# Side-chain substitutions in a minibinder against the YjcQ protein

Target, the YjcQ protein from Negativicutes: MANFKLIYQILSLLDKYLDYDEPDWDKLSAENFKVSEKRFVSIMIMLYEAGYIDGIDIIHLGGNERDLKYIDPSITLKGLEYLEQNDLMHKAYRLLKGIKDVTPGA

Starting binder: SLVYIYFRLLKKAISTTKLVIKYKNDGKNRDKYELYKSRLIKYTRMAFRAFLLILIRYREAHGIEDEDTEILKKLADFFQ

A model of the two together, with the target as the first chain:
Amino acid sequence: MANFKLIYQILSLLDKYLDYDEPDWDKLSAENFKVSEKRFVSIMIMLYEAGYIDGIDIIHLGGNERDLKYIDPSITLKGLEYLEQNDLMHKAYRLLKGIKDVTPGA
Amino acid sequence: SLVYIYFRLLKKAISTTKLVIKYKNDGKNRDKYELYKSRLIKYTRMAFRAFLLILIRYREAHGIEDEDTEILKKLADFFQ
């Protein structure tokens, strides 16, 4: 659940920045998303390797430590399609929940 | 939908082209020229791949499974 939330937050930010000419890359950070640096870097690498984002380099530090270099972070077509699928699932869930929660004469 | 994504990417490619022209003529901001040129290439590749996928899905939805459909799939893979 926490990883899914972070994935959605990262992709949504990059989706928003697709419409911007000069994004604020300070927002693409563990601090902004309120997660540990290790977790943020791990999820960013996973998204990059899975083809959901591009525009970064992975820097290998000794001892299996890894860091990120931002070249021009961007969401990919695969990432955009993933967001549309998840948005539809989220809307469908809310609709089904709303039907279940509707109480006549409340 | 993929059609919405295609038109959004096409619109972004058009607006990015204007930025490329602006900074090419400016001459003072070579870093921005190279940045927007790189983005334009990327948005154009993404838009073209999205267009190819729309065509492939249309043909498959209408039962068209011929050599042209397979060529379109290979072309889309080339632009991923």
């Amino acid at each position: 659940m926490a990883n899914f939330k972070l994935i959605y937050q990262i992709l949504s930010l990059l989706d928003k920045y697709l419409d911007y000419d000069e994004p604020d890359w300070d927002k693409l950070s563990a601090e902004n998303f309120k997660v540990s640096e290790k977790r943020f870097v791990s999820i960013m690498i996973m998204l990059y390797e899975a083809g959901y984002i591009d525009g970064i380099d992975i820097i290998h530090l000794g001892g299996n430590e890894r860091d990120l270099k931002y070249i021009d972070p961007s969401i990919t077509l695969k990432g955009l399609e993933y967001l549309e699928q998840n948005d539809l699932m989220h809307k469908a869930y809310r609709l089904l929940k709303g039907i279940k929660d509707v109480t006549p004469g409340a | 939908s993929l059609v919405y994504i295609y038109f959004r990417l096409l619109k972004k490619a058009i607006s990015t082209t204007k930025l490329v022209i602006k900074y090419k003529n400016d001459g003072k901001n070579r870093d921005k020229y190279e940045l927007y040129k790189s983005r334009l290439i990327k948005y154009t590749r993404m838009a073209f791949r999205a267009f190819l996928l729309i065509l492939i899905r249309y043909r498959e939805a209408h039962g068209i499974e011929d050599e042209d459909t397979e060529i379109l799939k290979k072309l889309a893979d080339f632009f991923q």

All structures and binding effects described here are computed rather than measured, and await experimental confirmation.

## 1. Positions 5, 36 and 57

With the binder substitutions I to V at position 5, Y to I at position 36 and R to V at position 57, affinity is predicted to decrease. Binder V5 still meets target L80 but no longer E81 or E84. The hydrogen bond from position 36 to the target D21 backbone and the salt bridge from position 57 to target E81 also disappear. Any of these losses could be responsible, and the starting design remains the current lead.

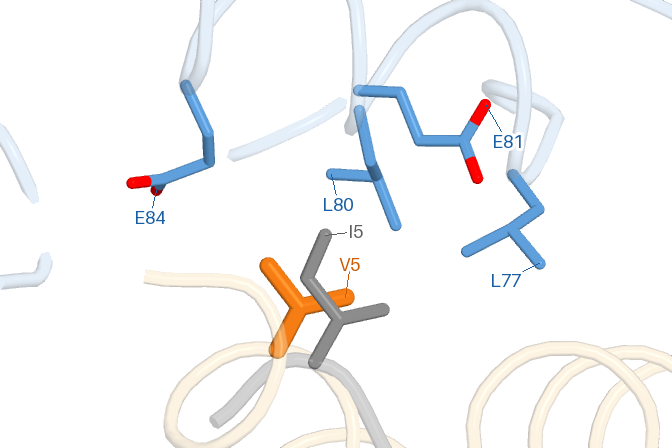
I to V at position 5, with the old side chain gray, the new one orange, and target L77, L80, E81 and E84 blue. Each close-up shows one of several predicted models, with close polar atoms joined by dashes; only those that persist from model to model count as bonds in the text.

## 2. Positions 8, 19 and 32

Substituting R to E at position 8, L to K at position 19 and K to I at position 32 makes predicted binding far worse. The variant cannot be placed reliably on the target. Binder R8 normally pairs with target D15 and D19, so glutamate plausibly brings repulsion, although the other substitutions also alter residues that meet target D21 and E22.

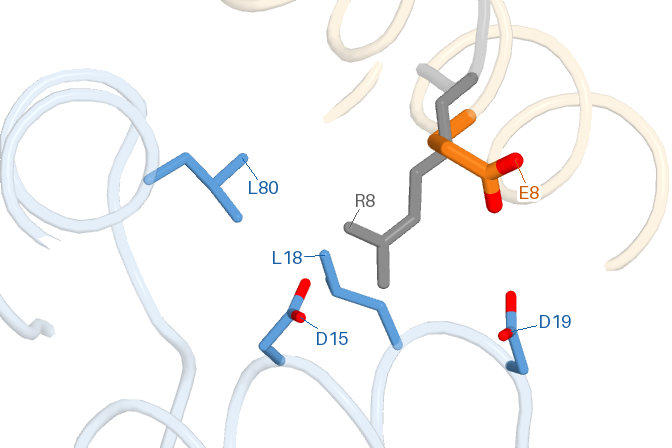
R to E at position 8, near target D15, L18 and D19.

## 3. Positions 39, 50 and 53

In the presence of R to N at position 39, A to V at position 50 and L to M at position 53, modelled binding appears diminished. Binder R39 spans target D72 and the D21 backbone, whereas the shorter, neutral asparagine only hydrogen-bonds to D72. Lost reach and charge may matter, but the effect is not separable from those of binder V50, still against target L77, and the peripheral binder M53.

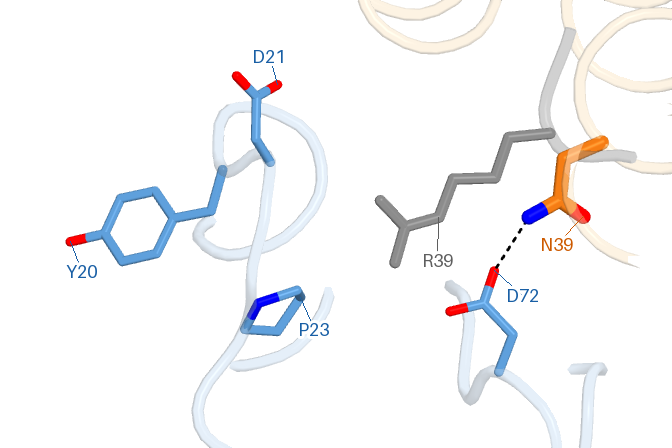
R to N at position 39, near target D21, P23 and D72.

## 4. Position 5

The variant with I to K at position 5 is expected to bind far worse. No dependable complex emerges. The binder's isoleucine rests against target L80, E81 and E84, and despite the neighbouring acids, this spot seems to need a nonpolar side chain.

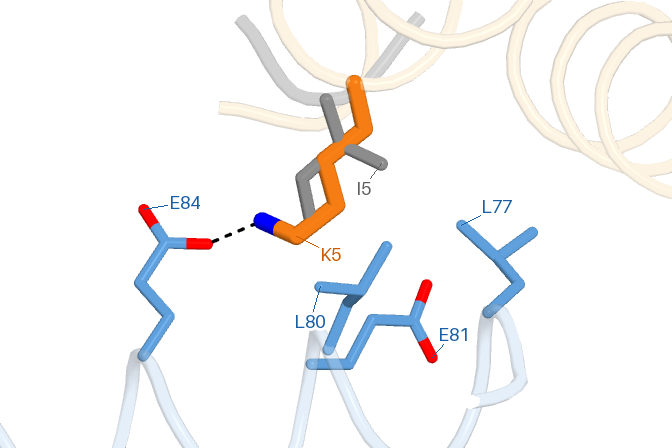
I to K at position 5, near target L80, E81 and E84.

## 5. Positions 12 and 73

Given K to R at position 12 and K to Y at position 73, affinity is predicted to increase. Binder R12, in the first helix, keeps the salt bridge to target D21 and the hydrogen bond to the L18 backbone, while also reaching the target Y20 backbone. Its broad guanidinium group may suit this acidic stretch, though binder Y73, which makes no persistent contact, could contribute indirectly. The variant becomes the current lead.

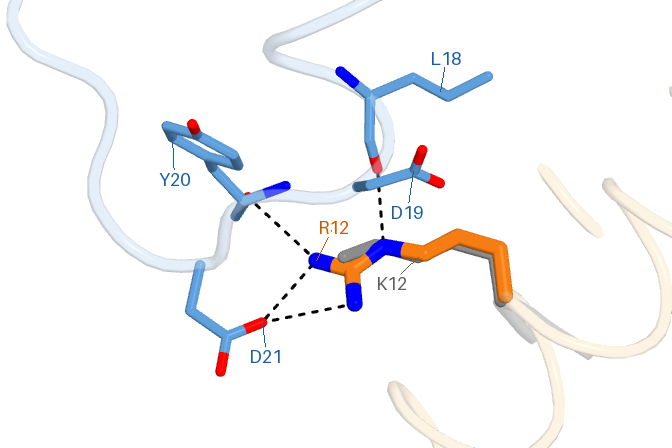
K to R at position 12, near target L18, D19, Y20 and D21.

## 6. Positions 32, 36 and 43

Introducing K to H at position 32, Y to T at position 36 and Y to I at position 43 greatly weakens computed binding. All three positions, on the binder's second helix, disengage, giving up a salt bridge to target E22, a glancing contact near target D21 and packing against target L18, respectively. The new side chains may simply be too short.

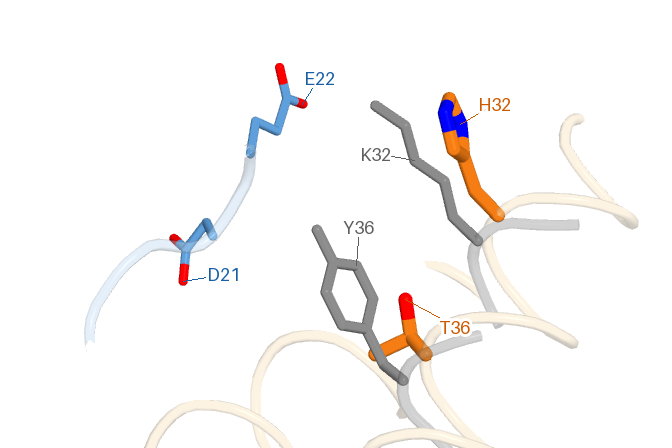
Y to T at position 36 and K to H at position 32, near target D21 and E22.

## 7. Position 15

In the presence of S to H at position 15, predicted binding is enhanced. Serine has no lasting target contact, whereas histidine reaches from the binder's first helix to hydrogen-bond with target D21. This new bond is the likely source of the gain, and H15 joins the current lead.

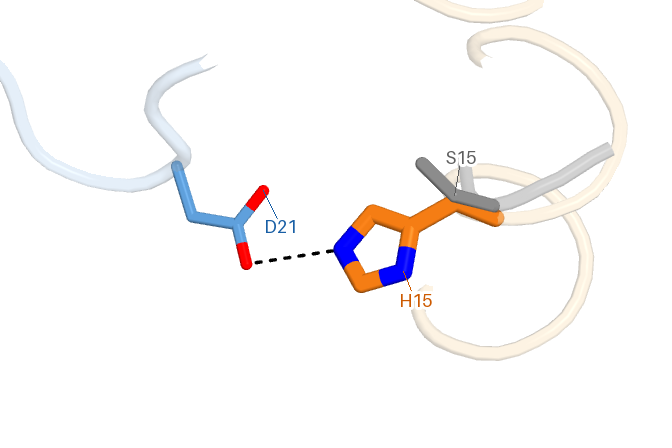
S to H at position 15, near target D21.

## 8. Positions 12 and 51

The variant with R to Q at position 12 and F to Y at position 51 is predicted to bind about as well as the current lead. Glutamine loses the salt bridge to target D21 and merely grazes L18 and D19, while binder position 51 stays out of contact. New hydrogen bonds from binder R39 and Y43 to the target backbone may compensate. Neither substitution is retained.

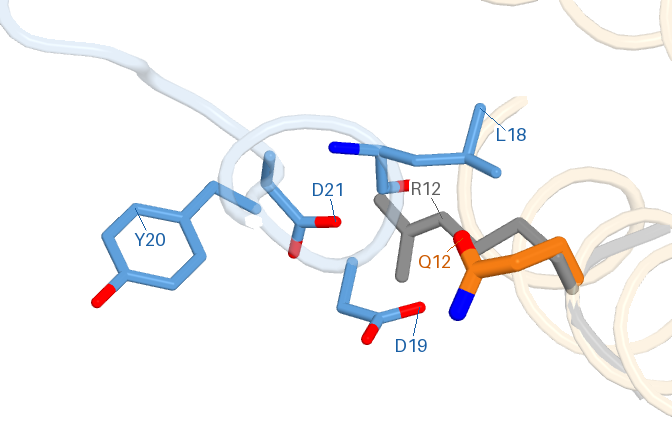
R to Q at position 12, near target L18, D19 and D21.

## 9. Positions 12 and 15

With R to K at position 12 and H to S at position 15, affinity is expected to decrease. Lysine still pairs with target D21 and bonds to the nearby backbone, but serine gives up the hydrogen bond to D21. This agrees with variant 7, although the two reversions are not separated here.

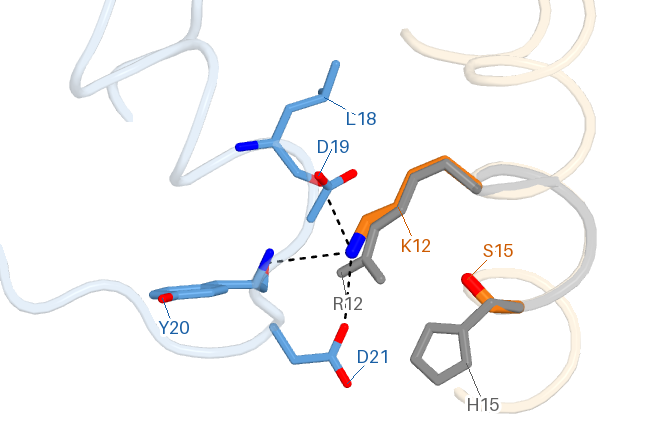
R to K at position 12 and H to S at position 15, near target L18, Y20 and D21.

## 10. Positions 46, 49 and 50

Combining M to N at position 46, R to W at position 49 and A to Y at position 50 makes modelled binding far worse. The original residues lie against target T76 and L77, and the variant's placement is uncertain. Added polarity at position 46 or crowding by the aromatic rings could each disrupt this patch.

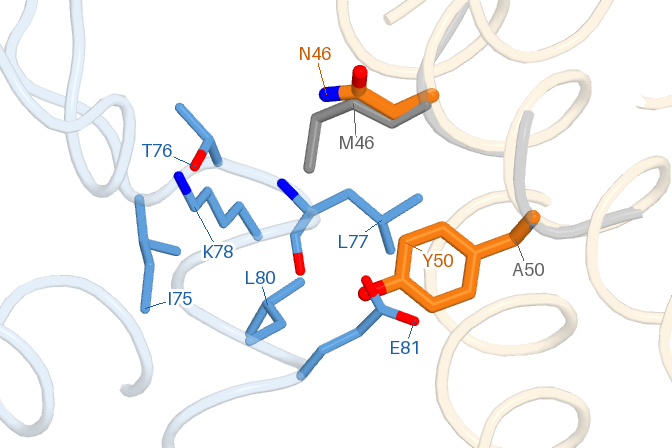
M to N at position 46 and A to Y at position 50, laid onto the current lead's pose near target T76, L77 and L80.

## 11. Positions 8 and 43

In the presence of R to H at position 8 and Y to F at position 43, computed binding appears diminished. Histidine offers a hydrogen bond to target D19 in place of arginine's salt bridges to D15 and D19. Since binder F43 still meets target L18, the lost charge is the likelier cause, though the missing hydroxyl may also count.

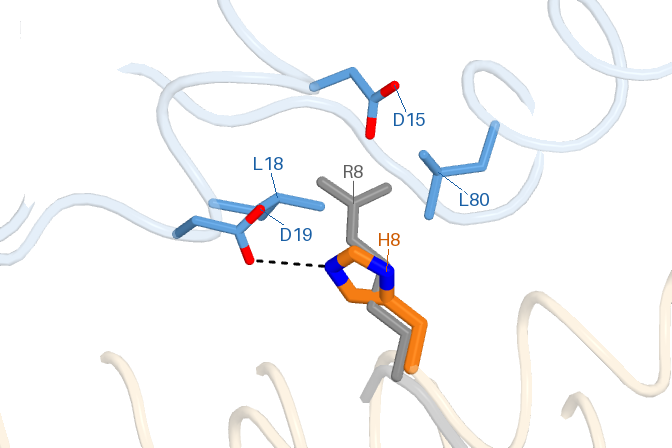
R to H at position 8, near target D15, L18 and D19.

## 12. Position 5

The variant with I to L at position 5 is expected to bind about equally well. Leucine keeps contact with target L80 and E84 and adds L77, without evident benefit. The site apparently tolerates a differently shaped aliphatic group, and the current lead keeps isoleucine.

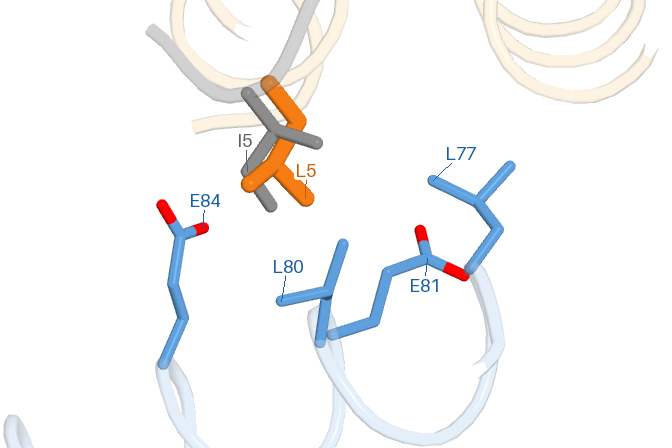
I to L at position 5, near target L77, L80 and E84.

## 13. Position 12

Given R to Q at position 12 alone, predicted affinity stays about the same. Glutamine hydrogen-bonds to target D19, while binder H15 settles against target D21 and binder R39 reaches the target Y20 backbone. As in variant 8, the salt bridge from position 12 seems dispensable, at least with H15 present. The current lead keeps arginine.

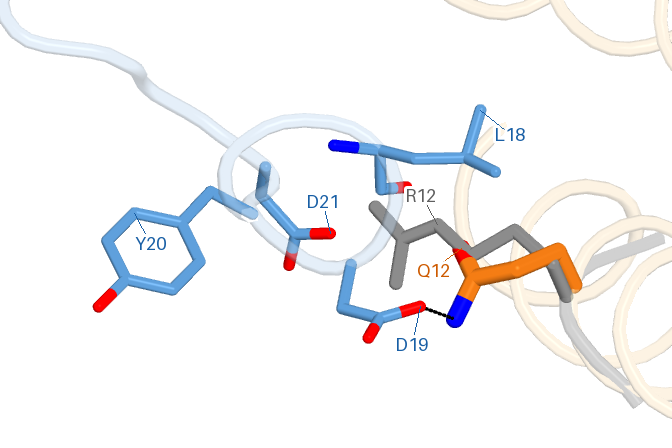
R to Q at position 12, near target D19, Y20 and D21.

## 14. Positions 42, 52 and 76

Substituting K to R at position 42, L to F at position 52 and A to Y at position 76 improves predicted binding. On the binder's second helix, position 42 trades a salt bridge with target D54 for one with D72, and also bonds to the D72 backbone. Binder F52 and Y76 have no sustained target contact, but indirect contributions cannot be excluded. All three enter the current lead.

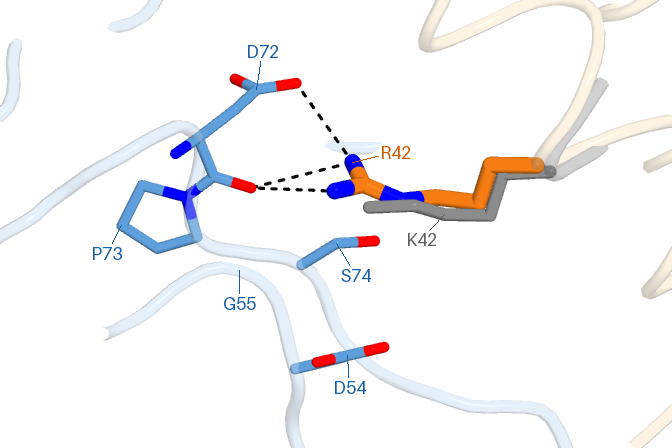
K to R at position 42, near target D54, D72 and S74.

## 15. Positions 15 and 42

In the presence of H to Y at position 15 and R to Y at position 42, modelled binding is reduced. Binder Y15 preserves histidine's contacts with target D21, although binder L19 loses touch with that residue. Binder Y42 hydrogen-bonds to target S74 and the I75 backbone, which may not repay the lost salt bridge to target D72.

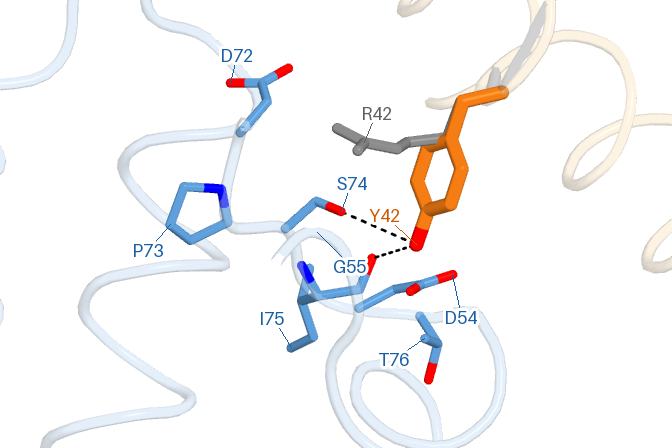
R to Y at position 42, near target D72, S74 and I75.

## 16. Position 50

The variant with A to M at position 50 is predicted to bind worse. Both side chains rest against target L77, so the contacts do not explain the decline. Limited room is one possibility, consistent with the valine and tyrosine variants at this position.

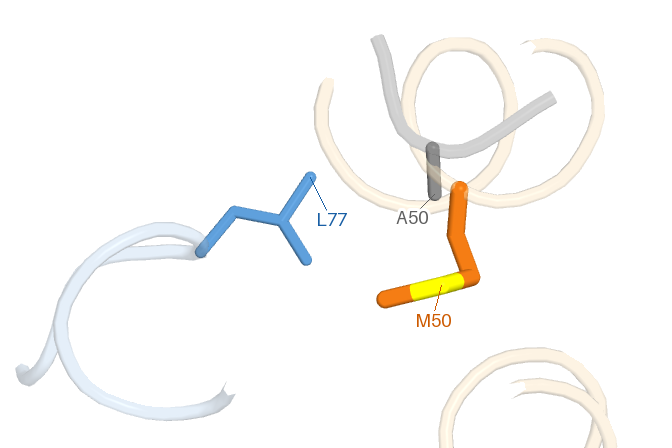
A to M at position 50, near target L77.

## 17. Positions 39 and 46

With R to Y at position 39 and M to I at position 46, affinity is expected to fall sharply. Tyrosine leans on target P23 but forfeits the links to D72 and the D21 backbone, while isoleucine loses methionine's contact with target T76. Either loss may dominate, and new contacts from binder L2 and I5 to target L77 seem insufficient to compensate.

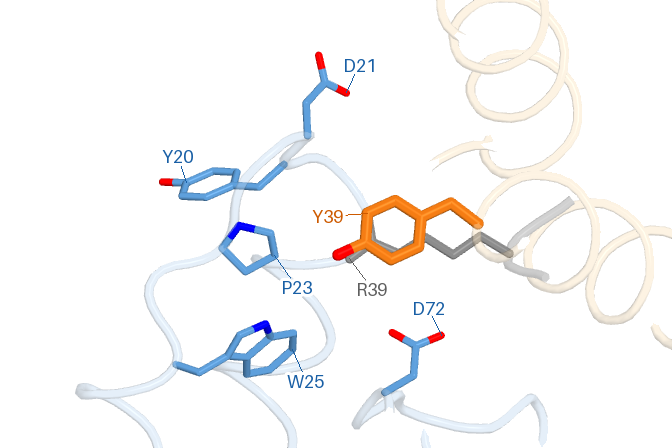
R to Y at position 39, near target D21, P23 and D72.

## 18. Position 42

Introducing R to L at position 42 weakens computed binding. Leucine cannot form the salt bridge or backbone hydrogen bond with target D72, and only brushes S74. This isolated substitution suggests that arginine's polar contacts help hold the target loop.

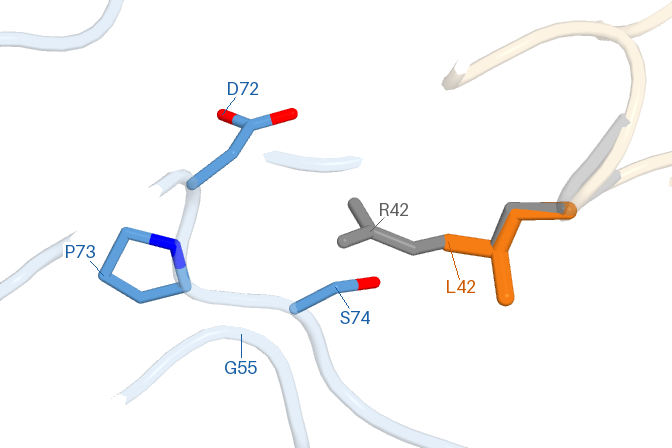
R to L at position 42, near target D72, P73 and S74.

## The final design and the target's preferences

Variant 14 is the best design overall and is predicted to bind far better than the starting binder. It carries R12, H15, R42, F52, Y73 and Y76.

Final sequence: SLVYIYFRLLKRAIHTTKLVIKYKNDGKNRDKYELYKSRLIRYTRMAFRAFFLILIRYREAHGIEDEDTEILYKLYDFFQ

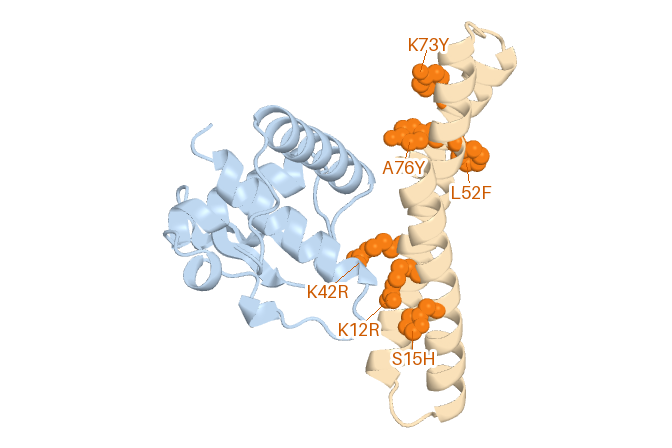
The final complex, with the target pale blue, the binder pale orange and side chains that differ from the start as orange spheres.

The predictions favor long, positively charged side chains facing the target's acids: binder R8 against target D15 and D19, and binder R39 and R42 against target D72. They also favor a hydrogen-bonding histidine at binder position 15, opposite target D21. With that histidine present, position 12 accepts either arginine or glutamine.

Around target T76, L77 and L80, the predictions favor well-fitted nonpolar groups: isoleucine or leucine at binder position 5, methionine at 46 and a small alanine at 50. Binder K32, Y36, Y43 and R57 also seem worth preserving, although support for these, as for R8, R39 and M46, comes only from combined substitutions. The predictions disfavor lysine at position 5, extra bulk at position 50, and neutral or acidic replacements for the arginines at positions 8, 39 and 42.